# Reading a nanobody interface on phosphoribosyl-ATP pyrophosphohydrolase

The surface covered by this nanobody consists of helices and a loop, lined with acidic side chains and interrupted by arginines and some nonpolar residues. It belongs to phosphoribosyl-ATP pyrophosphohydrolase from Alphaproteobacteria. Every structure and binding outcome here comes from computation, and none from laboratory measurement.

Target sequence: MNNDTANVTLASLSDKIVRVSDIYAERFDIDRDDLWHLAKLAEELGELNAAFLSMSGRGRKRGRSEAEISVAVQSEVADLFAHLLLFAQHLDIDIVRALEKKWFAHFCAKEPNSAICNKENTP

Starting nanobody: QVQLVESGGGLVQVGGSLRLSCVVSGSKFGLYIMGWYRQAPGKRREMVADIARHGSTIYAGSVKGRFTISRDNAKKTSYLQMNNVKPEDTGVYYCRLNQDRAYWGQGTQVTVSS

Folding the sequences together gives this model.
């Protein structure tokens, strides 16, 4: 059920990410305040941009295969997502509720006849 | 200032039960890990149990099956239910909060008597 990625929930990911972050913060004496979180998000976005430019042929890629560049992009997407989840917990944000309000409920108020707004089609 | 206030400590008979509470106040931000540690005289402080925001728990082997940690996020409170207590459970129990950094309570004494 939750033995692999197919059954992983956002809540379980968030708990695991926090535990890993706690270990590193204690090991390296990191104070994960507001500025640290914002700086990490900016850093990880920059790393993703750099990796993606390499993949699209707009940056240097000498010495790396296309497979290595693809892995780098995947890693940077994961890093950015992990830090976003960590920051959301730092700010006491319920991401699922925020998405429901900002994206799903808002869309369904404008498009009530859409199939994705039928309660029989939602969990 | 972040403050952690433990309560519920005291004297308990071997095989008995006790419930500790820790209330967090003064934090502006969400709480990551809430936990309980303990220290017996002459020994190092050891982890007893902790619980992440969404319910993931870790227990020390010596208390697994006897102690249960839980949390109420709305009340910013963690609980340690201690059942079937043993003499080796005697010590000062400290609440810990991980957030931007680690915070500690001042401790509450638990004494297990025969």
């Amino acid at each position: 059920m939750n033995n692999d990625t197919a059954n992983v929930t956002l809540a379980s990911l968030s708990d695991k990410i926090v535990r890993v972050s706690d270990i590193y913060a204690e090991r390296f004496d990191i104070d994960r305040d507001d500025l640290w979180h914002l700086a990490k998000l900016a850093e990880e976005l920059g790393e993703l941009n750099a990796a993606f430019l390499s993949m699209s042929g707009r940056g240097r890629k000498r010495g790396r295969s296309e497979a290595e560049i693809s892995v780098a992009v995947q890693s940077e997407v994961a890093d950015l997502f992990a830090h976003l989840l960590l920051f959301a917990q730092h700010l006491d944000i319920d991401i699922v509720r925020a998405l429901e309000k900002k994206w799903f409920a808002h869309f369904c108020a404008k498009e009530p006849n859409s199939a994705i707004c039928n309660k029989e089609n939602t969990p | 200032q972040v403050q952690l206030v433990e309560s519920g400590g005291g004297l308990v008979q071997v095989g008995g039960s006790l419930r500790l509470s820790c209330v967090v106040s003064g934090s502006k931000f969400g709480l990551y890990i809430m936990g309980w540690y303990r220290q017996a005289p002459g020994k190092r402080r050891e982890m007893v149990a902790d619980i992440a925001r969404h319910g993931s728990t870790i227990y020390a082997g010596s208390v697994k099956g006897r102690f249960t940690i839980s949390r109420d996020n709305a009340k910013k409170t963690s609980y340690l239910q201690m059942n079937n207590v043993k003499p080796e459970d005697t010590g000062v129990y400290y609440c810990r909060l991980n957030q931007d950094r680690a915070y500690w309570g001042q401790g509450t004494q638990v004494t297990v008597s025969s």

Residues are numbered sequentially along each chain, without an antibody numbering scheme. Each step changes the reference, meaning the best design so far, and is compared with it. All changes are in the binder's three binding loops, CDR1, CDR2 and CDR3.

## The acidic loop and the helices beside it

The first step pairs I58L in CDR2 with D100K in CDR3. The binder's I58 rests against target R19, while its D100 lies near the like charge of target D31 and shares a backbone hydrogen bond with target R32. True or false: this variant is predicted to bind less tightly than the reference?

False; predicted binding is roughly equal, and the reference stays. L58 still rests on R19. K100 keeps the backbone bond, forms a salt bridge with target D31 and lies against target R32 and D33, yet the pair brings no net gain.

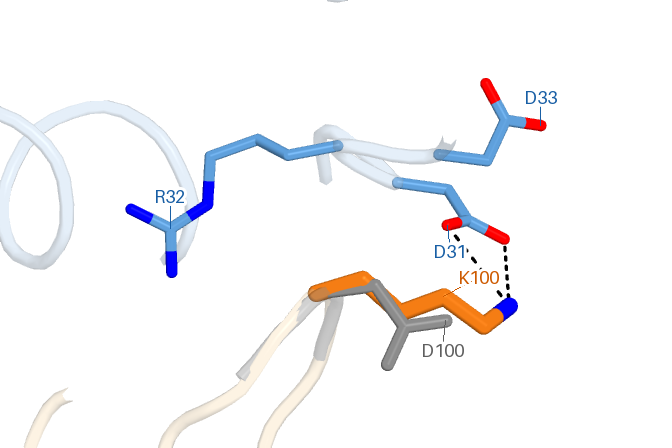
D100K beside target D31, R32 and D33, with the old side chain gray, the new one orange and target residues blue. In every panel, a dashed line is a polar contact in that particular model; only those that persist from model to model count as bonds in the text.

The binder's F29, in CDR1, lies against target D34 and H90. Is the expected effect of F29K on affinity enhancing, neutral or detrimental?

Detrimental, so the change is dropped. K29 hydrogen-bonds to the backbone of target H90, but the ring's packing is gone. The binder's G30 shifts its backbone bond from target H90 to D92, and its Y32 loses touch with target R32 and H37. The ring may help seat the whole loop.

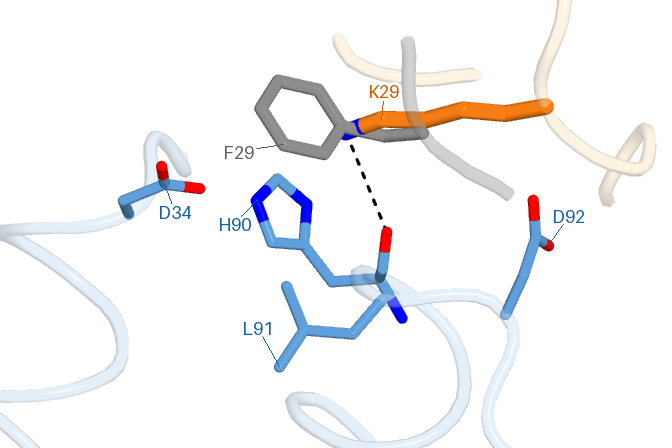
F29K with target D34, H90, L91 and D92.

A52K and S56E both fall in CDR2. The binder's A52 sits against target D15, and its S56 hydrogen-bonds to target D15 and R19. Is this variant predicted to be a stronger binder than the reference, or a weaker one?

A far weaker one, with no reliable bound arrangement. The new charges look complementary to D15 and R19, but longer side chains may not fit here. Neither change can be blamed alone.

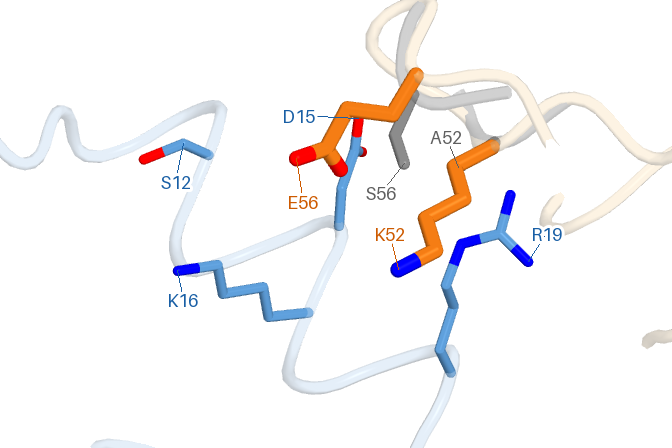
A52K and S56E laid onto the earlier design's pose, with target S12, D15, K16 and R19.

D50R comes with I58L, both in CDR2. The binder's D50 forms a salt bridge with target R19, which I58 also touches. What is the predicted binding outcome?

A large reduction, and the binder can no longer be placed with confidence. D50R is the likelier cause, since it points one positive charge at another and I58L has already appeared in a tolerated pair.

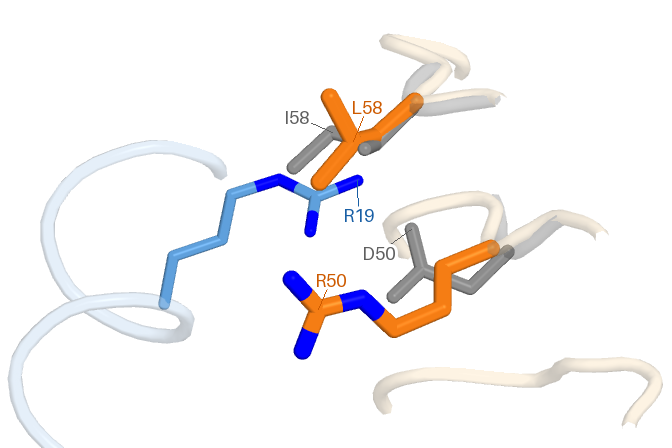
D50R and I58L laid onto the earlier design's pose, with target R19.

D100N replaces the binder's aspartate near target D31 with an amide of similar size. Is the binder expected to be worse for it?

No, it is predicted to bind better and becomes the reference. N100 hydrogen-bonds to target D31, keeps the backbone bond to target R32 and now rests against that residue too. Relief of charge repulsion may help, although lysine also removed the repulsion, alongside I58L, without a gain.

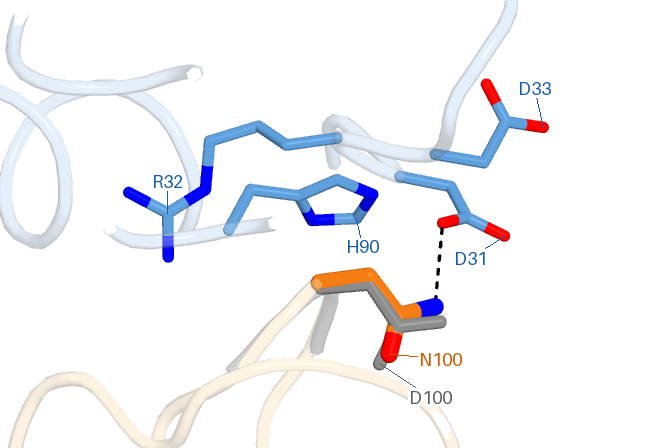
D100N with target D31, R32, D33 and H90.

## Around target D15, R19 and D31

A52R enlarges the binder's alanine that sits against target D15. How does it compare with the reference?

It is predicted to underperform badly, and no dependable complex emerges. Both long, positive replacements at this position have now accompanied a large loss, which suggests too little room for them despite the nearby acid.

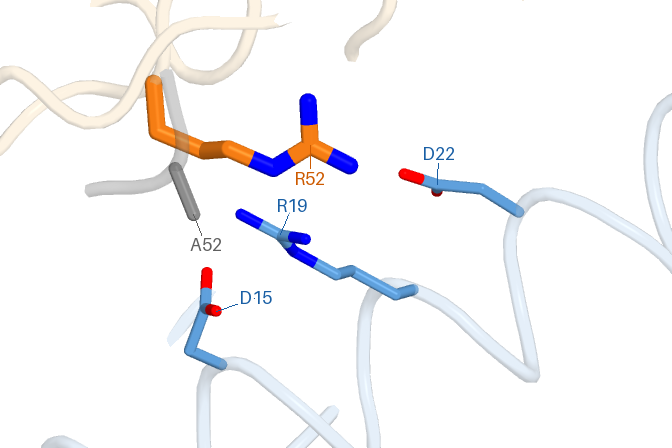
A52R with target D15, R19 and D22.

I58T puts a smaller, polar side chain where the binder's isoleucine leans on target R19. True or false: the variant is expected to bind less tightly?

False; predicted binding is about equal, and I58 stays. T58 only grazes R19, so this packing seems to contribute little.

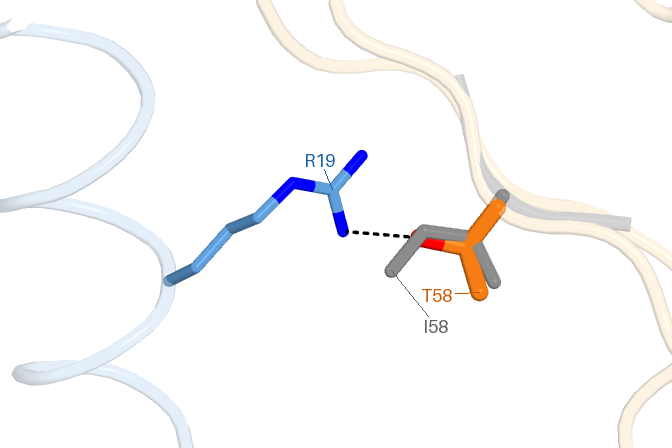
I58T with target R19.

The binder's R101, in CDR3, makes only glancing contact with target D31. Would you class the predicted effect of R101M as enhancing, neutral or detrimental?

Neutral, and R101 is retained. M101 settles against target D31, so a positive charge appears dispensable here.

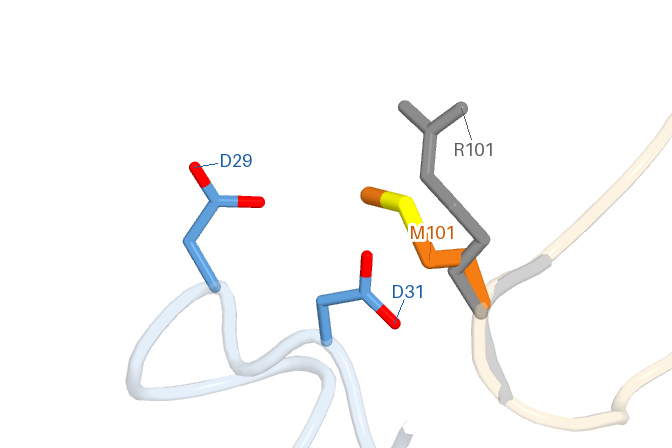
R101M with target D29 and D31.

## The patch around target V18 and its borders

I33W in CDR1 is combined with R53N in CDR2. The binder's I33 lies on target V18 and R19, and its R53 forms a salt bridge with target D92. Do the predictions make this a stronger binder or a weaker one?

A weaker one, and it is set aside. W33 covers target D15, V18 and R19 and hydrogen-bonds to the D15 backbone, while N53 rests on target Q89 without the salt bridge. The binder's G55 and S56 lose hydrogen bonds to target D15 and R19, respectively. Either tryptophan's bulk or the missing charge pair could be responsible.

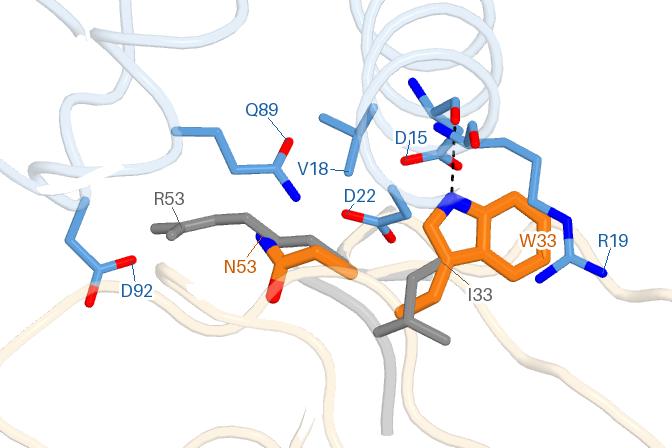
I33W and R53N with target D15, V18, R19, D22, Q89 and D92.

Next come Y32I and R101G. The binder's Y32, in CDR1, touches target V18, R32, Q89 and H90 and hydrogen-bonds to target H37 and the L86 backbone. Its R101 brushes target D31. What happens to predicted binding?

It falls, so neither change is kept. I32 reaches only target V18, and G101 has no lasting contact. The lost coverage is a plausible cause, though glycine could also loosen CDR3.

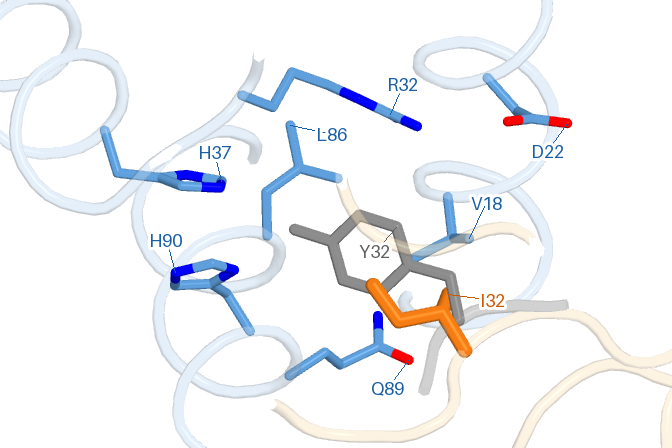
Y32I with target V18, D22, R32, H37, L86, Q89 and H90.

Y32V shrinks the same widely connected tyrosine, while I58E adds an acid where the binder's isoleucine meets target R19. Is this binder expected to be worse than the reference?

Yes, it is predicted to bind worse and is dropped. E58 gains a salt bridge with target R19, but V32 touches only target V18. The shorter reach at position 32 may again matter, although it is not tested alone.

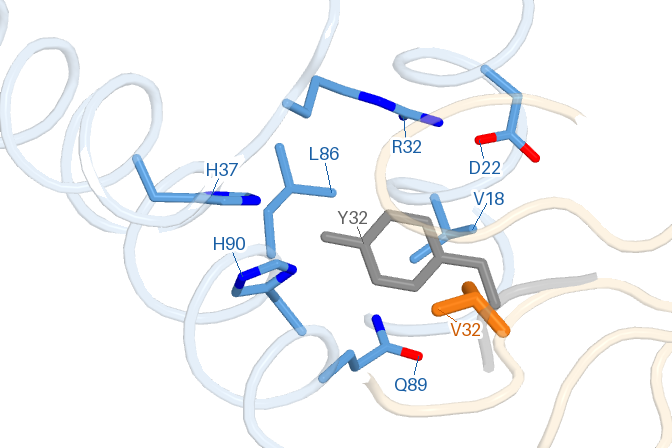
Y32V with target V18, D22, R32, H37, L86, Q89 and H90.

## The target's loop, R19 and V18

N100H alters the binder residue that hydrogen-bonds to target D31 and lies along target R32. How does it measure up to the reference?

It probably matches it in the predictions, and N100 stays. H100 reproduces the same contacts, suggesting that either of these polar, largely uncharged side chains suits the spot.

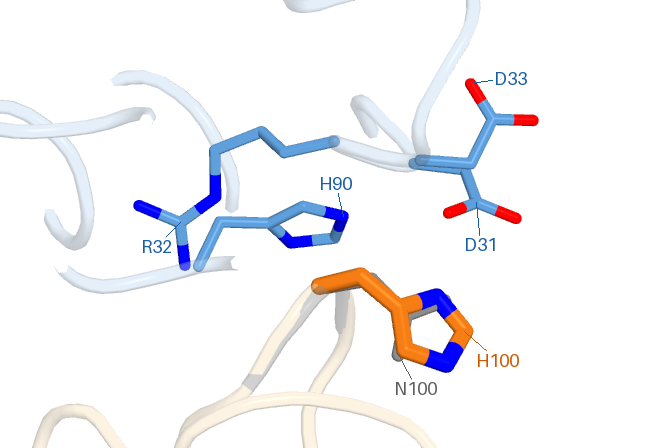
N100H with target D31, R32, D33 and H90.

D50N removes the charge from the binder's salt-bridge partner for target R19 while preserving its shape. True or false: modelled binding is weaker?

True, and by a wide margin, with no trustworthy placement on the target. Because the size scarcely changes, the negative charge itself is probably what counts.

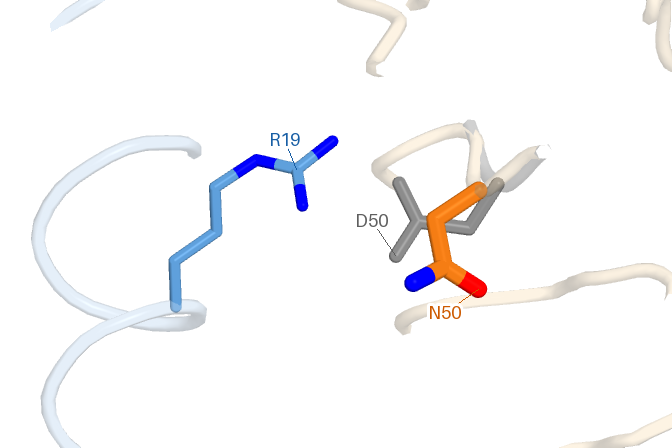
D50N laid onto the earlier design's pose, with target R19.

Y32L replaces the binder's tyrosine that spans target V18, R32, H37, L86, Q89 and H90. Is the predicted effect enhancing, neutral or detrimental?

Neutral, and Y32 remains. L32 touches target V18 and Q89 without tyrosine's hydrogen bonds, so those bonds appear dispensable. Leucine reaches Q89 where isoleucine and valine do not, which may explain the difference, though both of those came with a second change.

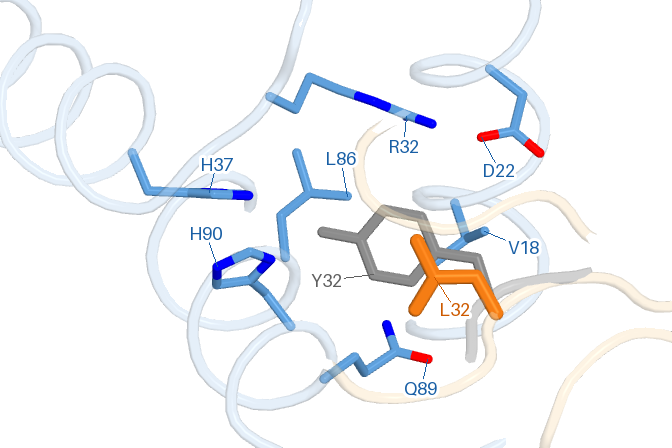
Y32L with target V18, D22, R32, H37, L86, Q89 and H90.

## Along the helices

I33V comes with H54Y in CDR2. The binder's I33 lies on target V18 and R19, while its H54 touches target A11 and hydrogen-bonds to target D15. Which is expected, a stronger binder or a weaker one?

A stronger one in the predictions, and both changes enter the reference. V33 only skims target V18, R19 and D22. Y54 gives up the side-chain bond to D15 but keeps the backbone one, and spreads over target A11, S14, D15 and Q89. Broader ring contact or reduced crowding may help, and the two cannot be separated.

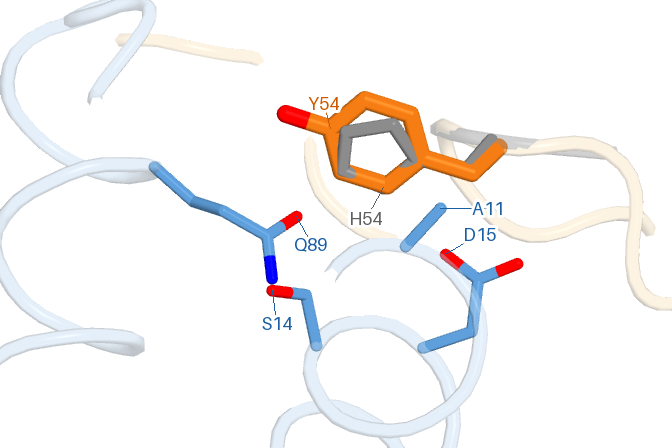
H54Y with target A11, S14, D15 and Q89.

The binder's N98, in CDR3, rests against target D22 and hydrogen-bonds to it. What is the computed outcome of N98T?

An improvement, making this the new reference. T98 keeps both interactions, and the binder's F29 gains contact with target D33. These contacts do not clearly explain the gain.

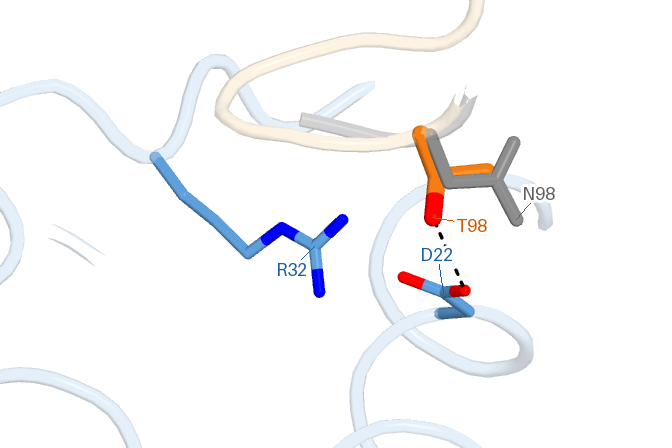
N98T with target D22 and R32.

F29Y adds a hydroxyl to the binder's ring lying against target D33 and H90. Is the binder predicted to be worse afterward?

No, predicted binding is about the same, and F29 stays. Y29 keeps only the H90 contact. Given the loss with lysine, a ring against H90 seems to be the useful feature.

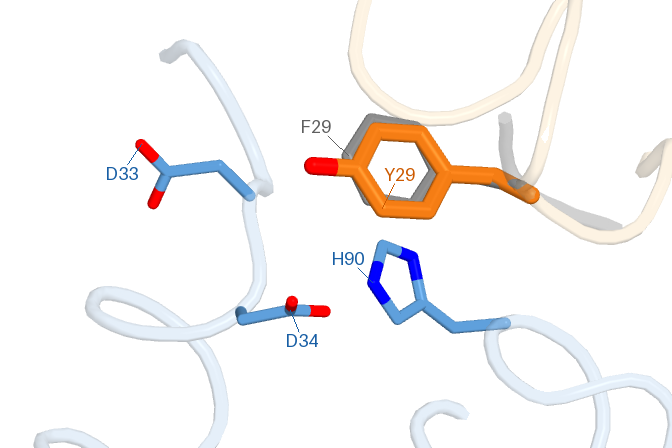
F29Y with target D33, D34 and H90.

D50F swaps the binder's acid facing target R19 for an aromatic ring. How does it fare against the reference?

It is predicted to fall far short, with no credible bound arrangement, and is discarded. Rings can stack against arginine, but here that apparently cannot replace the salt bridge.

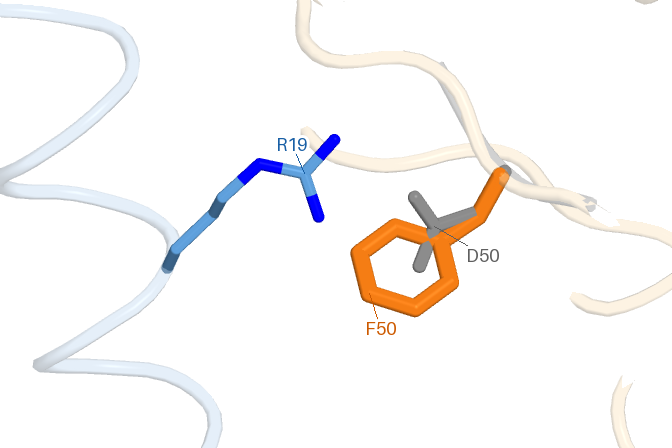
D50F laid onto the earlier design's pose, with target R19.

## What this target wants from a binder

The best design carries I33V, H54Y, N98T and D100N. Its modelled interface is confident, and it is predicted to bind far better than the starting nanobody.

Final nanobody: QVQLVESGGGLVQVGGSLRLSCVVSGSKFGLYVMGWYRQAPGKRREMVADIARYGSTIYAGSVKGRFTISRDNAKKTSYLQMNNVKPEDTGVYYCRLTQNRAYWGQGTQVTVSS

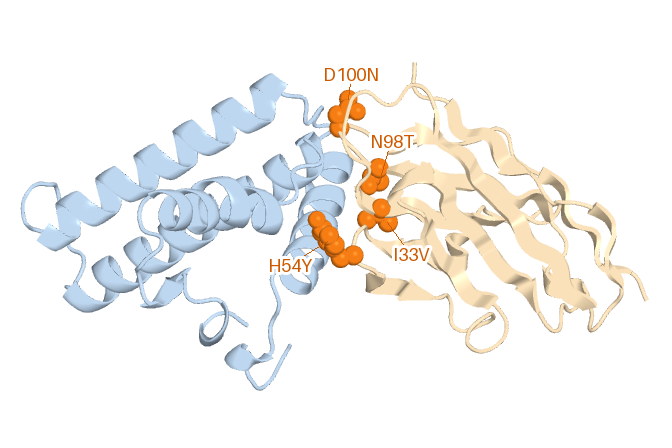
The final complex, with the target pale blue, the binder pale orange and side chains that differ from the start shown as orange spheres.

The predictions most clearly favor an acid at binder position 50, facing target R19, and a small residue at 52, against target D15. They also favor a ring at binder position 29 against target H90, and tyrosine or leucine at 32, reaching both target V18 and Q89. Valine at binder position 33 and tyrosine at 54 are favored as a pair. In CDR3, the preference is for threonine at 98 beside target D22, and asparagine or histidine at 100 beside target D31.

Binder positions 58 and 101 appear more forgiving. The binder's S56 hydrogen bonds and its salt bridges from R53 to target D92 and R96 to target E26 persist, but their individual worth is untested.

The predictions argue against removing the charge at binder position 50, lengthening 52 into a basic side chain, or replacing the ring at 29 with lysine. Although this surface is acidic, no step that adds a positive charge improves predicted binding, so fit appears to matter alongside charge.